# Nanobody mutations at the surface of a DUF3568 family protein

Target, a bacterial DUF3568 family protein or one domain of it: MKRSTRYLLSIACSFFFLFTAGCNTAVMMGDRTVGVKSGKFFYTDGTLKTDYAASFEKTWRAAEKALHNMNAVVMETEKKISSGTWRAHMEGEDVKITVEYLEPEITTVAVRVGLTGNNLASRLIHDRIRDALVHLQ

Starting binder, a 115-residue nanobody: QVQLVESGGGLVQAGGSLRLSCAASGFTFSYNTFAWYRQAPGKEREWVAAIIGGGGITKYADSVKGRFTISRDNAKNTVYLQMNSLKPEDTAVYYCYVKLDDRYWGQGTQVTVSA

The predicted pose of the binder on its target:
Amino acid sequence: MKRSTRYLLSIACSFFFLFTAGCNTAVMMGDRTVGVKSGKFFYTDGTLKTDYAASFEKTWRAAEKALHNMNAVVMETEKKISSGTWRAHMEGEDVKITVEYLEPEITTVAVRVGLTGNNLASRLIHDRIRDALVHLQ
Amino acid sequence: QVQLVESGGGLVQAGGSLRLSCAASGFTFSYNTFAWYRQAPGKEREWVAAIIGGGGITKYADSVKGRFTISRDNAKNTVYLQMNSLKPEDTAVYYCYVKLDDRYWGQGTQVTVSA
């Protein structure tokens, strides 16, 4: 993993690895670790996408909780029966989260941060969505 | 071009086994979630199983849990459905499915389970 995540680890006291030094309550918060699993991440055209092993409704609520926990200001919400979009502002950037039913108990989430996209910021949002999914079980 | 090609269907006695294959081409296989659906004559197409991209995370319809196993081989760009303890009610055309920007279906393979 040599993506933009390494930038943030250098800048902020290793925000995910602080638990190994006793700073955080969770040791590892990757896409494979805490009881709700996702597929591999696919980044294209500024959008970071993966499939979560969770229902559309739970994943929709998890996206909302993630935005609130990150102090995002929700600007727009569009929810349909099996798809929807969160648009928010966070730390000077526009955030778009698209949530879409894929199969029973499998949901696609796509995250875009900023006009041209930001892989690292989008991954942080995905990590918060996964954390929220764990708590909604 | 996106292509899904099923194979492995046929006639089998109740209690028997069959393995379906779905060869995929024209897109990046390893990131995508695949599903099997089936359609019996006069009935609506129903979901059978799915396997999440990049891993072995699987989901099954209640009617097939414990009897069917979905799997994938990323090196061969192929999804499998191992069907054990087959029942006459499993008789259907089985379709491989992937959603990219659009929805893509194979042409299907017939499975017939005789009493």

Residues are numbered sequentially along each chain, without an antibody numbering scheme. All structures and binding effects here were predicted by computer, and none is an experimental finding.

The site combined strand residues of the target (Phe42, Asp51, Glu100, Leu102, Glu103 and Ile106) with loop residues (Lys37 to Lys40, Ala53, Pro104 and Glu105). The nanobody met it with all three CDR loops and two framework residues, Tyr37 and Trp47. Each variant was compared with the parent sequence, the best design up to that point.

## Tyr31→Phe + Tyr97→Pro

Binder Tyr31, in CDR1, lay against target Lys40 and Phe42, while binder Tyr97, in CDR3, touched target Glu103. For this variant, predicted binding strength shrank sharply, and no reliable pose emerged. Proline may have distorted the backbone while removing a ring contact, but the lost Tyr31 hydroxyl could also have mattered.

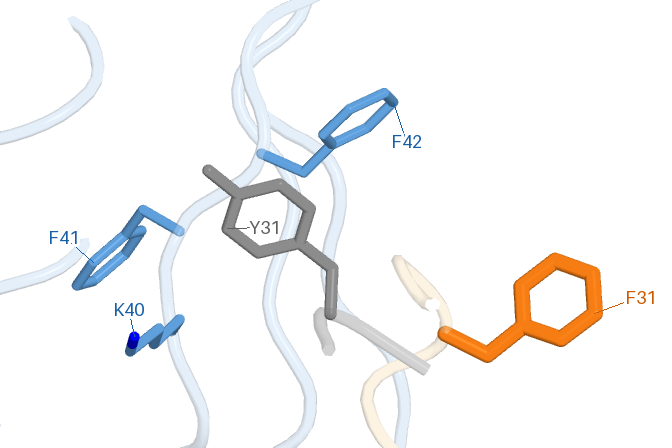
Tyr31→Phe overlaid on the parent pose near target Lys40, Phe41 and Phe42, with the old side chain gray, the new one orange and target residues blue. In every panel, a dashed line is a polar contact in that particular model; the description keeps to bonds found in a majority of the models.

## Ile52→Leu

Binder Ile52, in CDR2, rested on target Ala53 and Ile106. As a result of Ile52→Leu, predicted affinity increased. Leucine kept Ile106 and reached target Ser38, Gly39 and Asp51, although the Ala53 contact went, as did that between binder Ala50 and target Glu103. Branching farther from the backbone probably suited the space better. This variant became the parent.

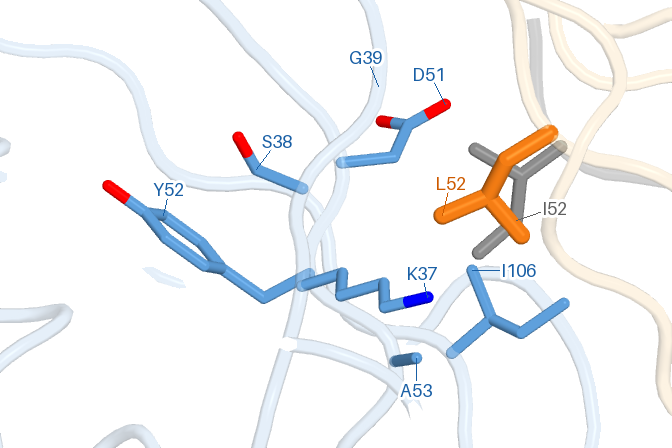
Ile52→Leu among target Ser38, Gly39, Asp51, Ala53 and Ile106.

## Gly54→Asp + Leu100→Ala

Binder Gly54, in CDR2, grazed target Lys40, and binder Leu100, in CDR3, had no lasting target contact. The modelled complex held together far less tightly than the parent's. Asp54 only brushed target Ser38, and Ala100 stayed uninvolved. Binder Leu52 lost target Gly39, while binder Ala50 regained Glu103. These small shifts hardly explained so large a loss.

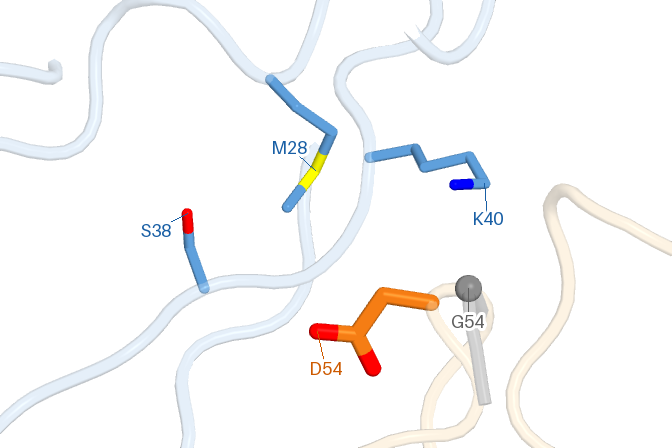
Gly54→Asp near target Met28, Ser38 and Lys40, with the parent overlaid on the new pose.

## Gly54→Asp

Here binder Gly54, at the edge of target Lys40, was replaced alone. This binder was predicted to hold the target more loosely. Aspartate skimmed target Ser38 and Lys40 without forming a salt bridge, and binder Leu52 lost Ser38. The loss was smaller than with the preceding pair, suggesting that Leu100→Ala had added a cost in that setting.

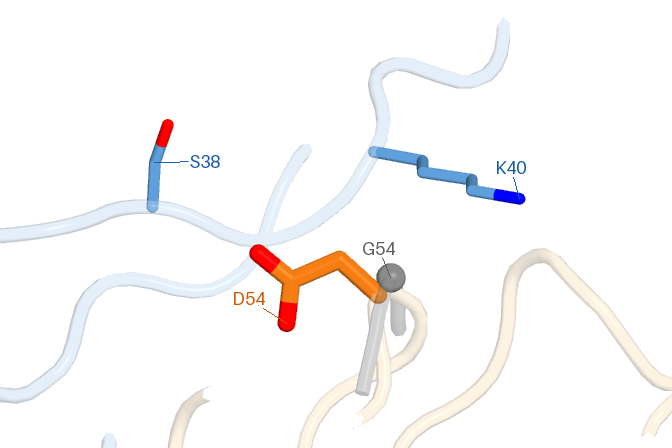
Gly54→Asp beside target Ser38 and Lys40.

## Ala35→Arg

Binder Ala35, in CDR1, sat against target Glu103. Arginine here strongly disfavored binding in the model, which found no dependable pose. A positive charge can pair with glutamate, but a space occupied by a methyl group probably could not accommodate so long a side chain.

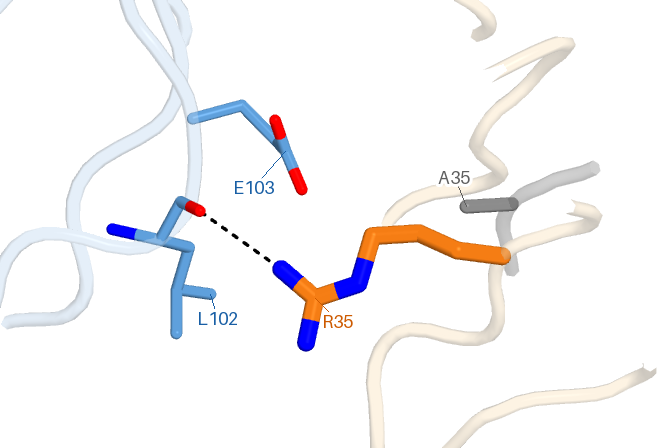
Ala35→Arg near target Leu102 and Glu103.

## Ala35→Lys + Gly54→Tyr + Gly56→Arg

Binder Ala35 touched target Glu103, Gly54 grazed target Lys40, and Gly56, in CDR2, made no stable contact. Binding was expected to be much weaker than the parent's, and the pose was uncertain. Lysine may have crowded position 35, though replacing two flexible glycines could also have disturbed CDR2.

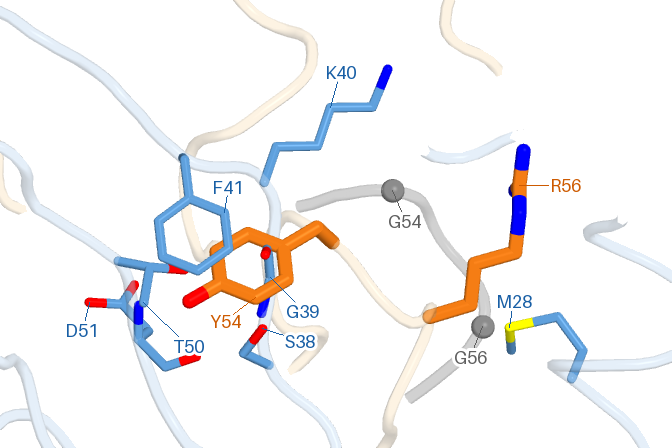
Gly54→Tyr and Gly56→Arg overlaid on the parent pose near target Ser38 to Phe41, Thr50 and Asp51.

## Thr33→Asn + Gly53→Arg + Gly56→Leu

Binder Thr33, in CDR1, hydrogen-bonded to target Asp51 and touched Leu102. In the binder's CDR2, Gly53 lightly met target Gly39 and Lys40, while Gly56 had no steady partner. Computed binding strength fell steeply, leaving no trustworthy pose. Losing threonine's fit or placing arginine near target Lys40 may have contributed, but their effects could not be separated.

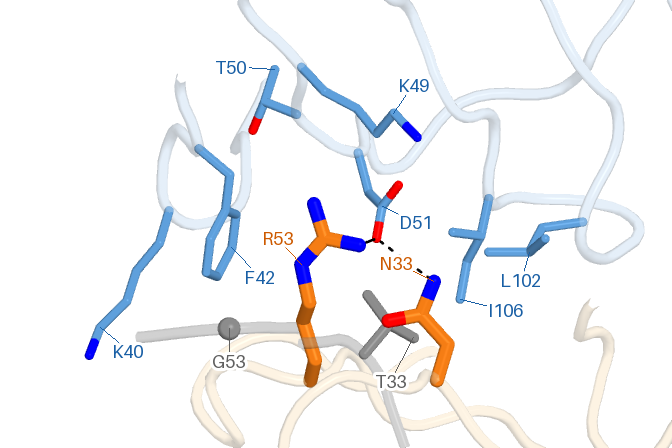
Thr33→Asn and Gly53→Arg near target Lys40, Phe42, Asp51 and Leu102.

## Thr33→Lys

This mutation changed only binder Thr33, the partner of target Asp51 and Leu102. As a result, predicted affinity decreased greatly, and the binder could not be placed reliably. Threonine offers a hydroxyl and a methyl close to the backbone, which probably served this mixed polar and nonpolar spot better than a distant charge.

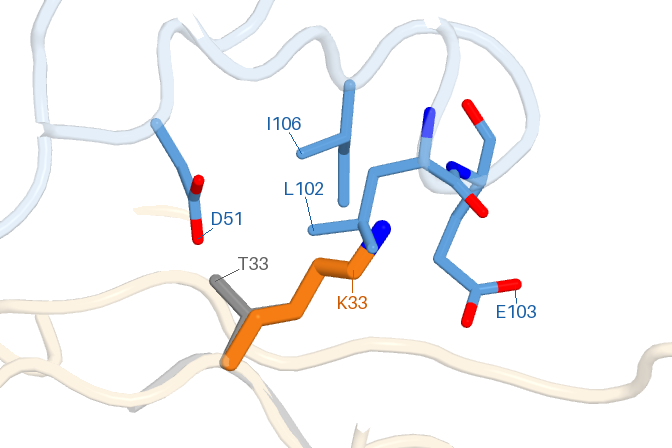
Thr33→Lys overlaid on the parent pose near target Asp51, Leu102, Glu103 and Ile106.

## Thr28→Asn + Gly53→Asn + Gly54→Asp

Binder Thr28, in CDR1, made no lasting contact, while Gly53 grazed target Gly39 and Lys40, and Gly54 grazed Lys40. The complex was predicted to be tighter than the parent's. Asn53 settled against target Gly39 and Lys40 and hydrogen-bonded to the Lys40 backbone. Asp54 only skimmed that loop, and Asn28 had no steady partner. Binder Ala50 regained target Glu103, while binder Tyr31 lost Lys40 and Leu52 lost Gly39.

Asn53 was a plausible source of the gain, since Asp54 alone had been unfavorable, but it was never tested singly. All three mutations entered the parent sequence.

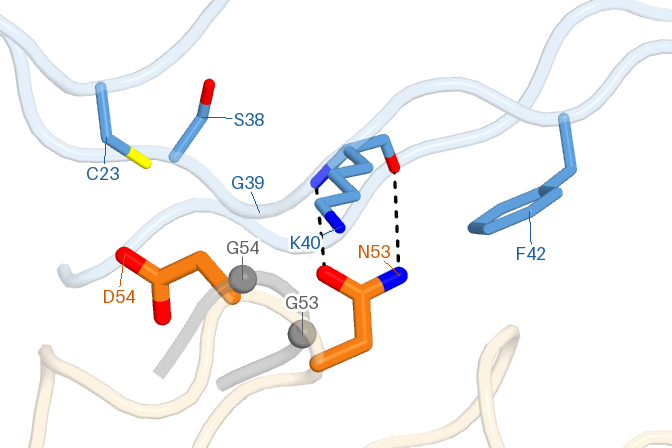
Gly53→Asn and Gly54→Asp beside target Ser38, Gly39, Lys40 and Phe42.

## Asp54→His

Binder Asp54 lightly touched target Ser38, Gly39 and Lys40. With histidine, the modelled binder held the target more loosely. His54 pressed against Gly39 and Lys40, but binder Asn53 lost its packing against Lys40. The ring may have gained its contacts at its neighbor's expense.

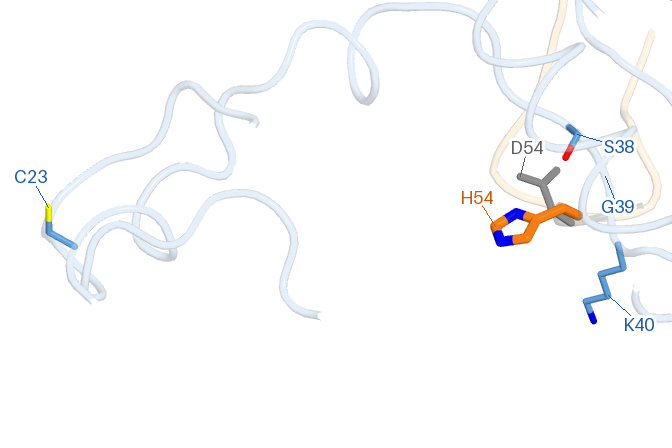
Asp54→His beside target Ser38, Gly39 and Lys40.

## Leu52→Val + Asn53→Gly

Binder Leu52 contacted target Ser38, Asp51 and Ile106, and Asn53 lay along target Gly39 and Lys40 with its hydrogen bond. Together these mutations heavily disfavored predicted binding, and no convincing pose remained. Shortening both side chains probably withdrew much of CDR2's support.

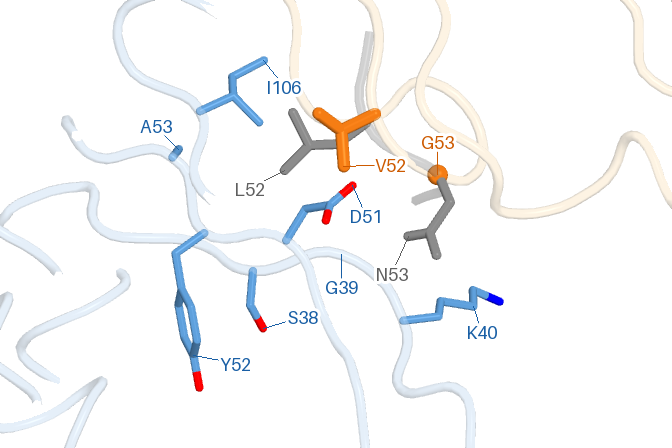
Leu52→Val and Asn53→Gly near target Ser38 to Lys40, Asp51 and Ile106.

## Ser30→Gly + Tyr31→Glu + Leu52→Ala

Binder Ser30, in CDR1, had no steady contact, Tyr31 touched target Phe42, and Leu52 met target Ser38, Asp51 and Ile106. Expected binding was far weaker than the parent's. Glu31 still met Phe42 and Gly30 grazed it, but Ala52 merely brushed Asp51. Binder Asn53 shifted its packing from target Gly39 and Lys40 to Phe42, and binder Tyr37 lost its packing on Glu103. New contacts from binder Asp54 and Ile57 apparently could not offset such losses.

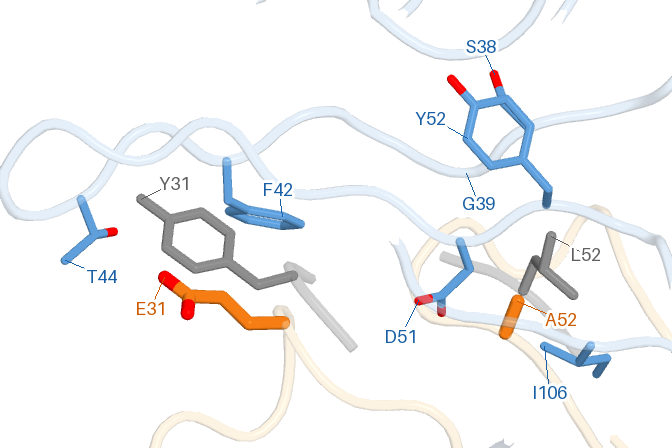
Leu52→Ala and Tyr31→Glu near target Ser38, Phe42, Asp51 and Ile106.

## Tyr31→Ala + Ala35→Asp

Binder Tyr31 rested on target Phe42, and Ala35 on target Glu103. For this variant, predicted binding strength dropped sharply, with no credible pose. Aspartate may have both crowded and repelled Glu103, while alanine removed a ring from beside Phe42. Either could have been responsible.

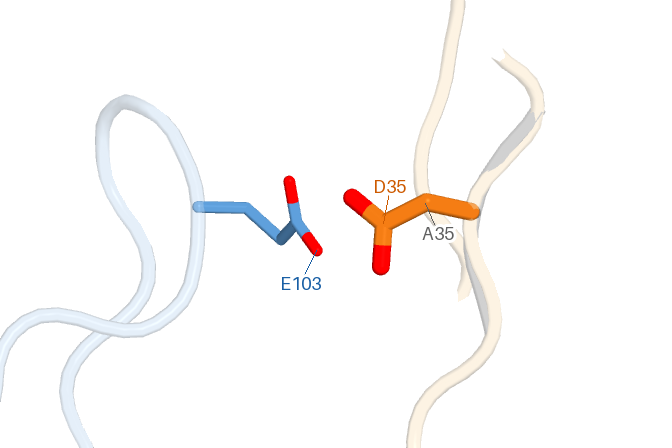
Ala35→Asp overlaid on the parent pose beside target Glu103.

## Leu52→Phe

Binder Leu52 lay among target Ser38, Asp51 and Ile106. After the mutation, computed affinity held about level. Phenylalanine kept those partners and added target Tyr52 and Ala53, and binder Asp54 closed on Lys40. However, binder Ala50 lost target Glu103 and binder Lys59 lost Glu105. The gains and losses seemed to cancel, and the parent kept leucine.

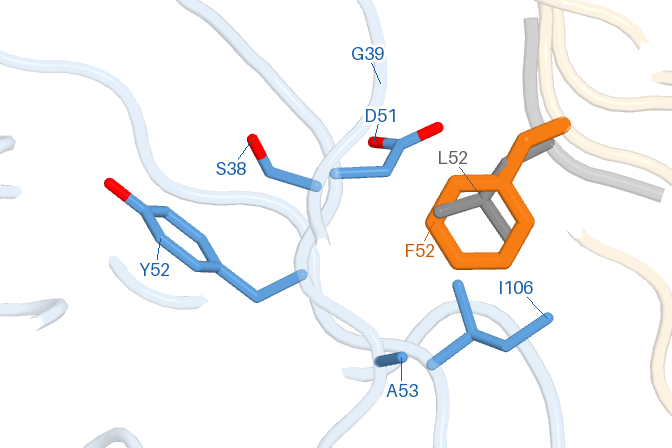
Leu52→Phe among target Ser38, Asp51, Tyr52, Ala53 and Ile106.

## Tyr31→Ser + Phe34→Met + Leu52→Gln

Binder Tyr31 contacted target Phe42, Phe34 in CDR1 had no stable target partner, and Leu52 contacted target Ser38, Asp51 and Ile106. The predicted complex was much looser than the parent's, and its pose was unresolved. Two packing residues became more polar, and methionine may have unsettled the nanobody's interior, so no single cause could be assigned.

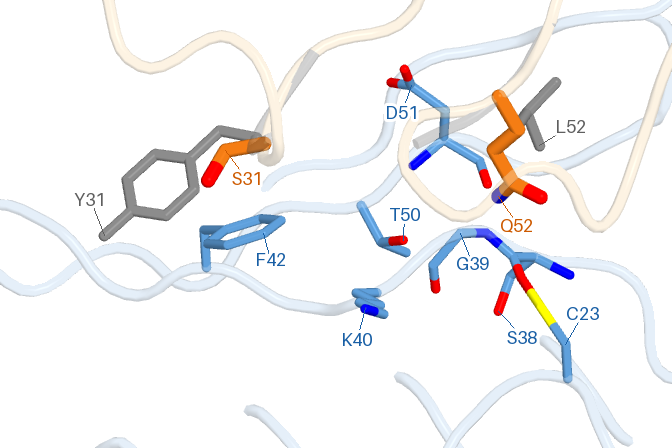
Leu52→Gln and Tyr31→Ser overlaid on the parent pose near target Ser38 to Lys40, Phe42 and Asp51.

## Tyr31→Asp

Binder Tyr31, which lay against target Phe42, was now changed alone. This binder was predicted to grip the target more loosely. Asp31 still touched Phe42, but a small carboxylate was probably a poorer partner for that ring. Elsewhere, binder Asp54 took over target Gly39 from Asn53, and binder Lys59 gained target Ala53.

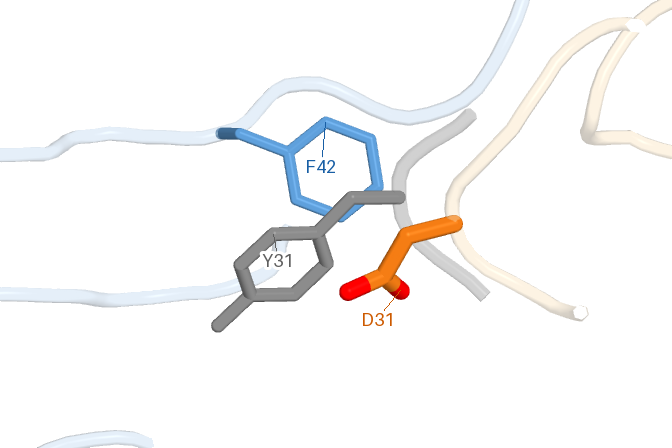
Tyr31→Asp beside target Phe42.

## Asn32→Tyr + Leu100→Ala

Neither binder Asn32, in CDR1, nor Leu100 had a lasting target contact. In the model, this pair favored binding. Tyr32 joined Tyr31 against target Phe42, binder Leu52 regained target Gly39, and Ala100 still had no steady partner. The added aromatic contact was the likelier explanation, though neither mutation was isolated. Both were kept.

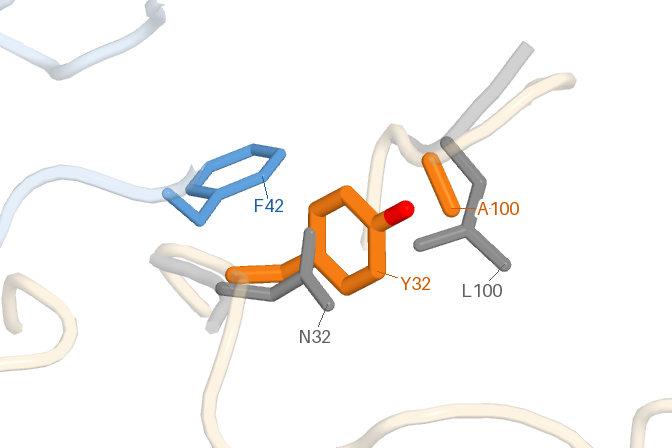
Asn32→Tyr and Leu100→Ala, shown with target Phe42.

## The resulting design

That variant was the best overall, with a confidently modelled interface and predicted binding far stronger than the starting binder's. It carried Thr28→Asn + Asn32→Tyr + Ile52→Leu + Gly53→Asn + Gly54→Asp + Leu100→Ala.

Final sequence: QVQLVESGGGLVQAGGSLRLSCAASGFNFSYYTFAWYRQAPGKEREWVAAILNDGGITKYADSVKGRFTISRDNAKNTVYLQMNSLKPEDTAVYYCYVKADDRYWGQGTQVTVSA

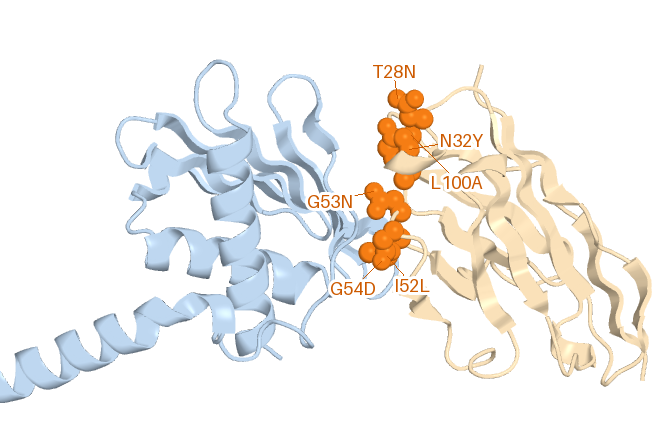
The whole final complex, with the target pale blue, the binder pale orange and side chains that differ from the start as orange spheres.

## What this target wants from a binder

The predictions favored aromatic side chains against target Phe42, supplied by binder Tyr31 and Tyr32. At binder position 52 they favored a sizeable hydrophobic residue spanning target Ser38 to Ile106, with leucine and phenylalanine about equal. The best design paired this with Asn53, whose amide suited the backbone of the target's Gly39–Lys40 loop.

Near target Asp51 and Glu103, the predictions favored compact binder residues, Thr33 and Ala35. Binder Tyr37 hydrogen-bonded to target Glu103, Tyr97 lay against it, and Lys99 formed a salt bridge with target Glu100. Binder Trp47, Ala50, Ile57 and Lys59 completed the interface, although none of these supporting residues was tested singly.

The predictions argued against long positive side chains at binder positions 33 and 35 despite the nearby acids, and against replacing the ring at 31 with an acid. Variants with small or polar residues at 52 also fared poorly, always alongside other mutations. Asp54 and Ala100 each appeared in both losing and winning combinations, so neither should be assumed helpful on its own.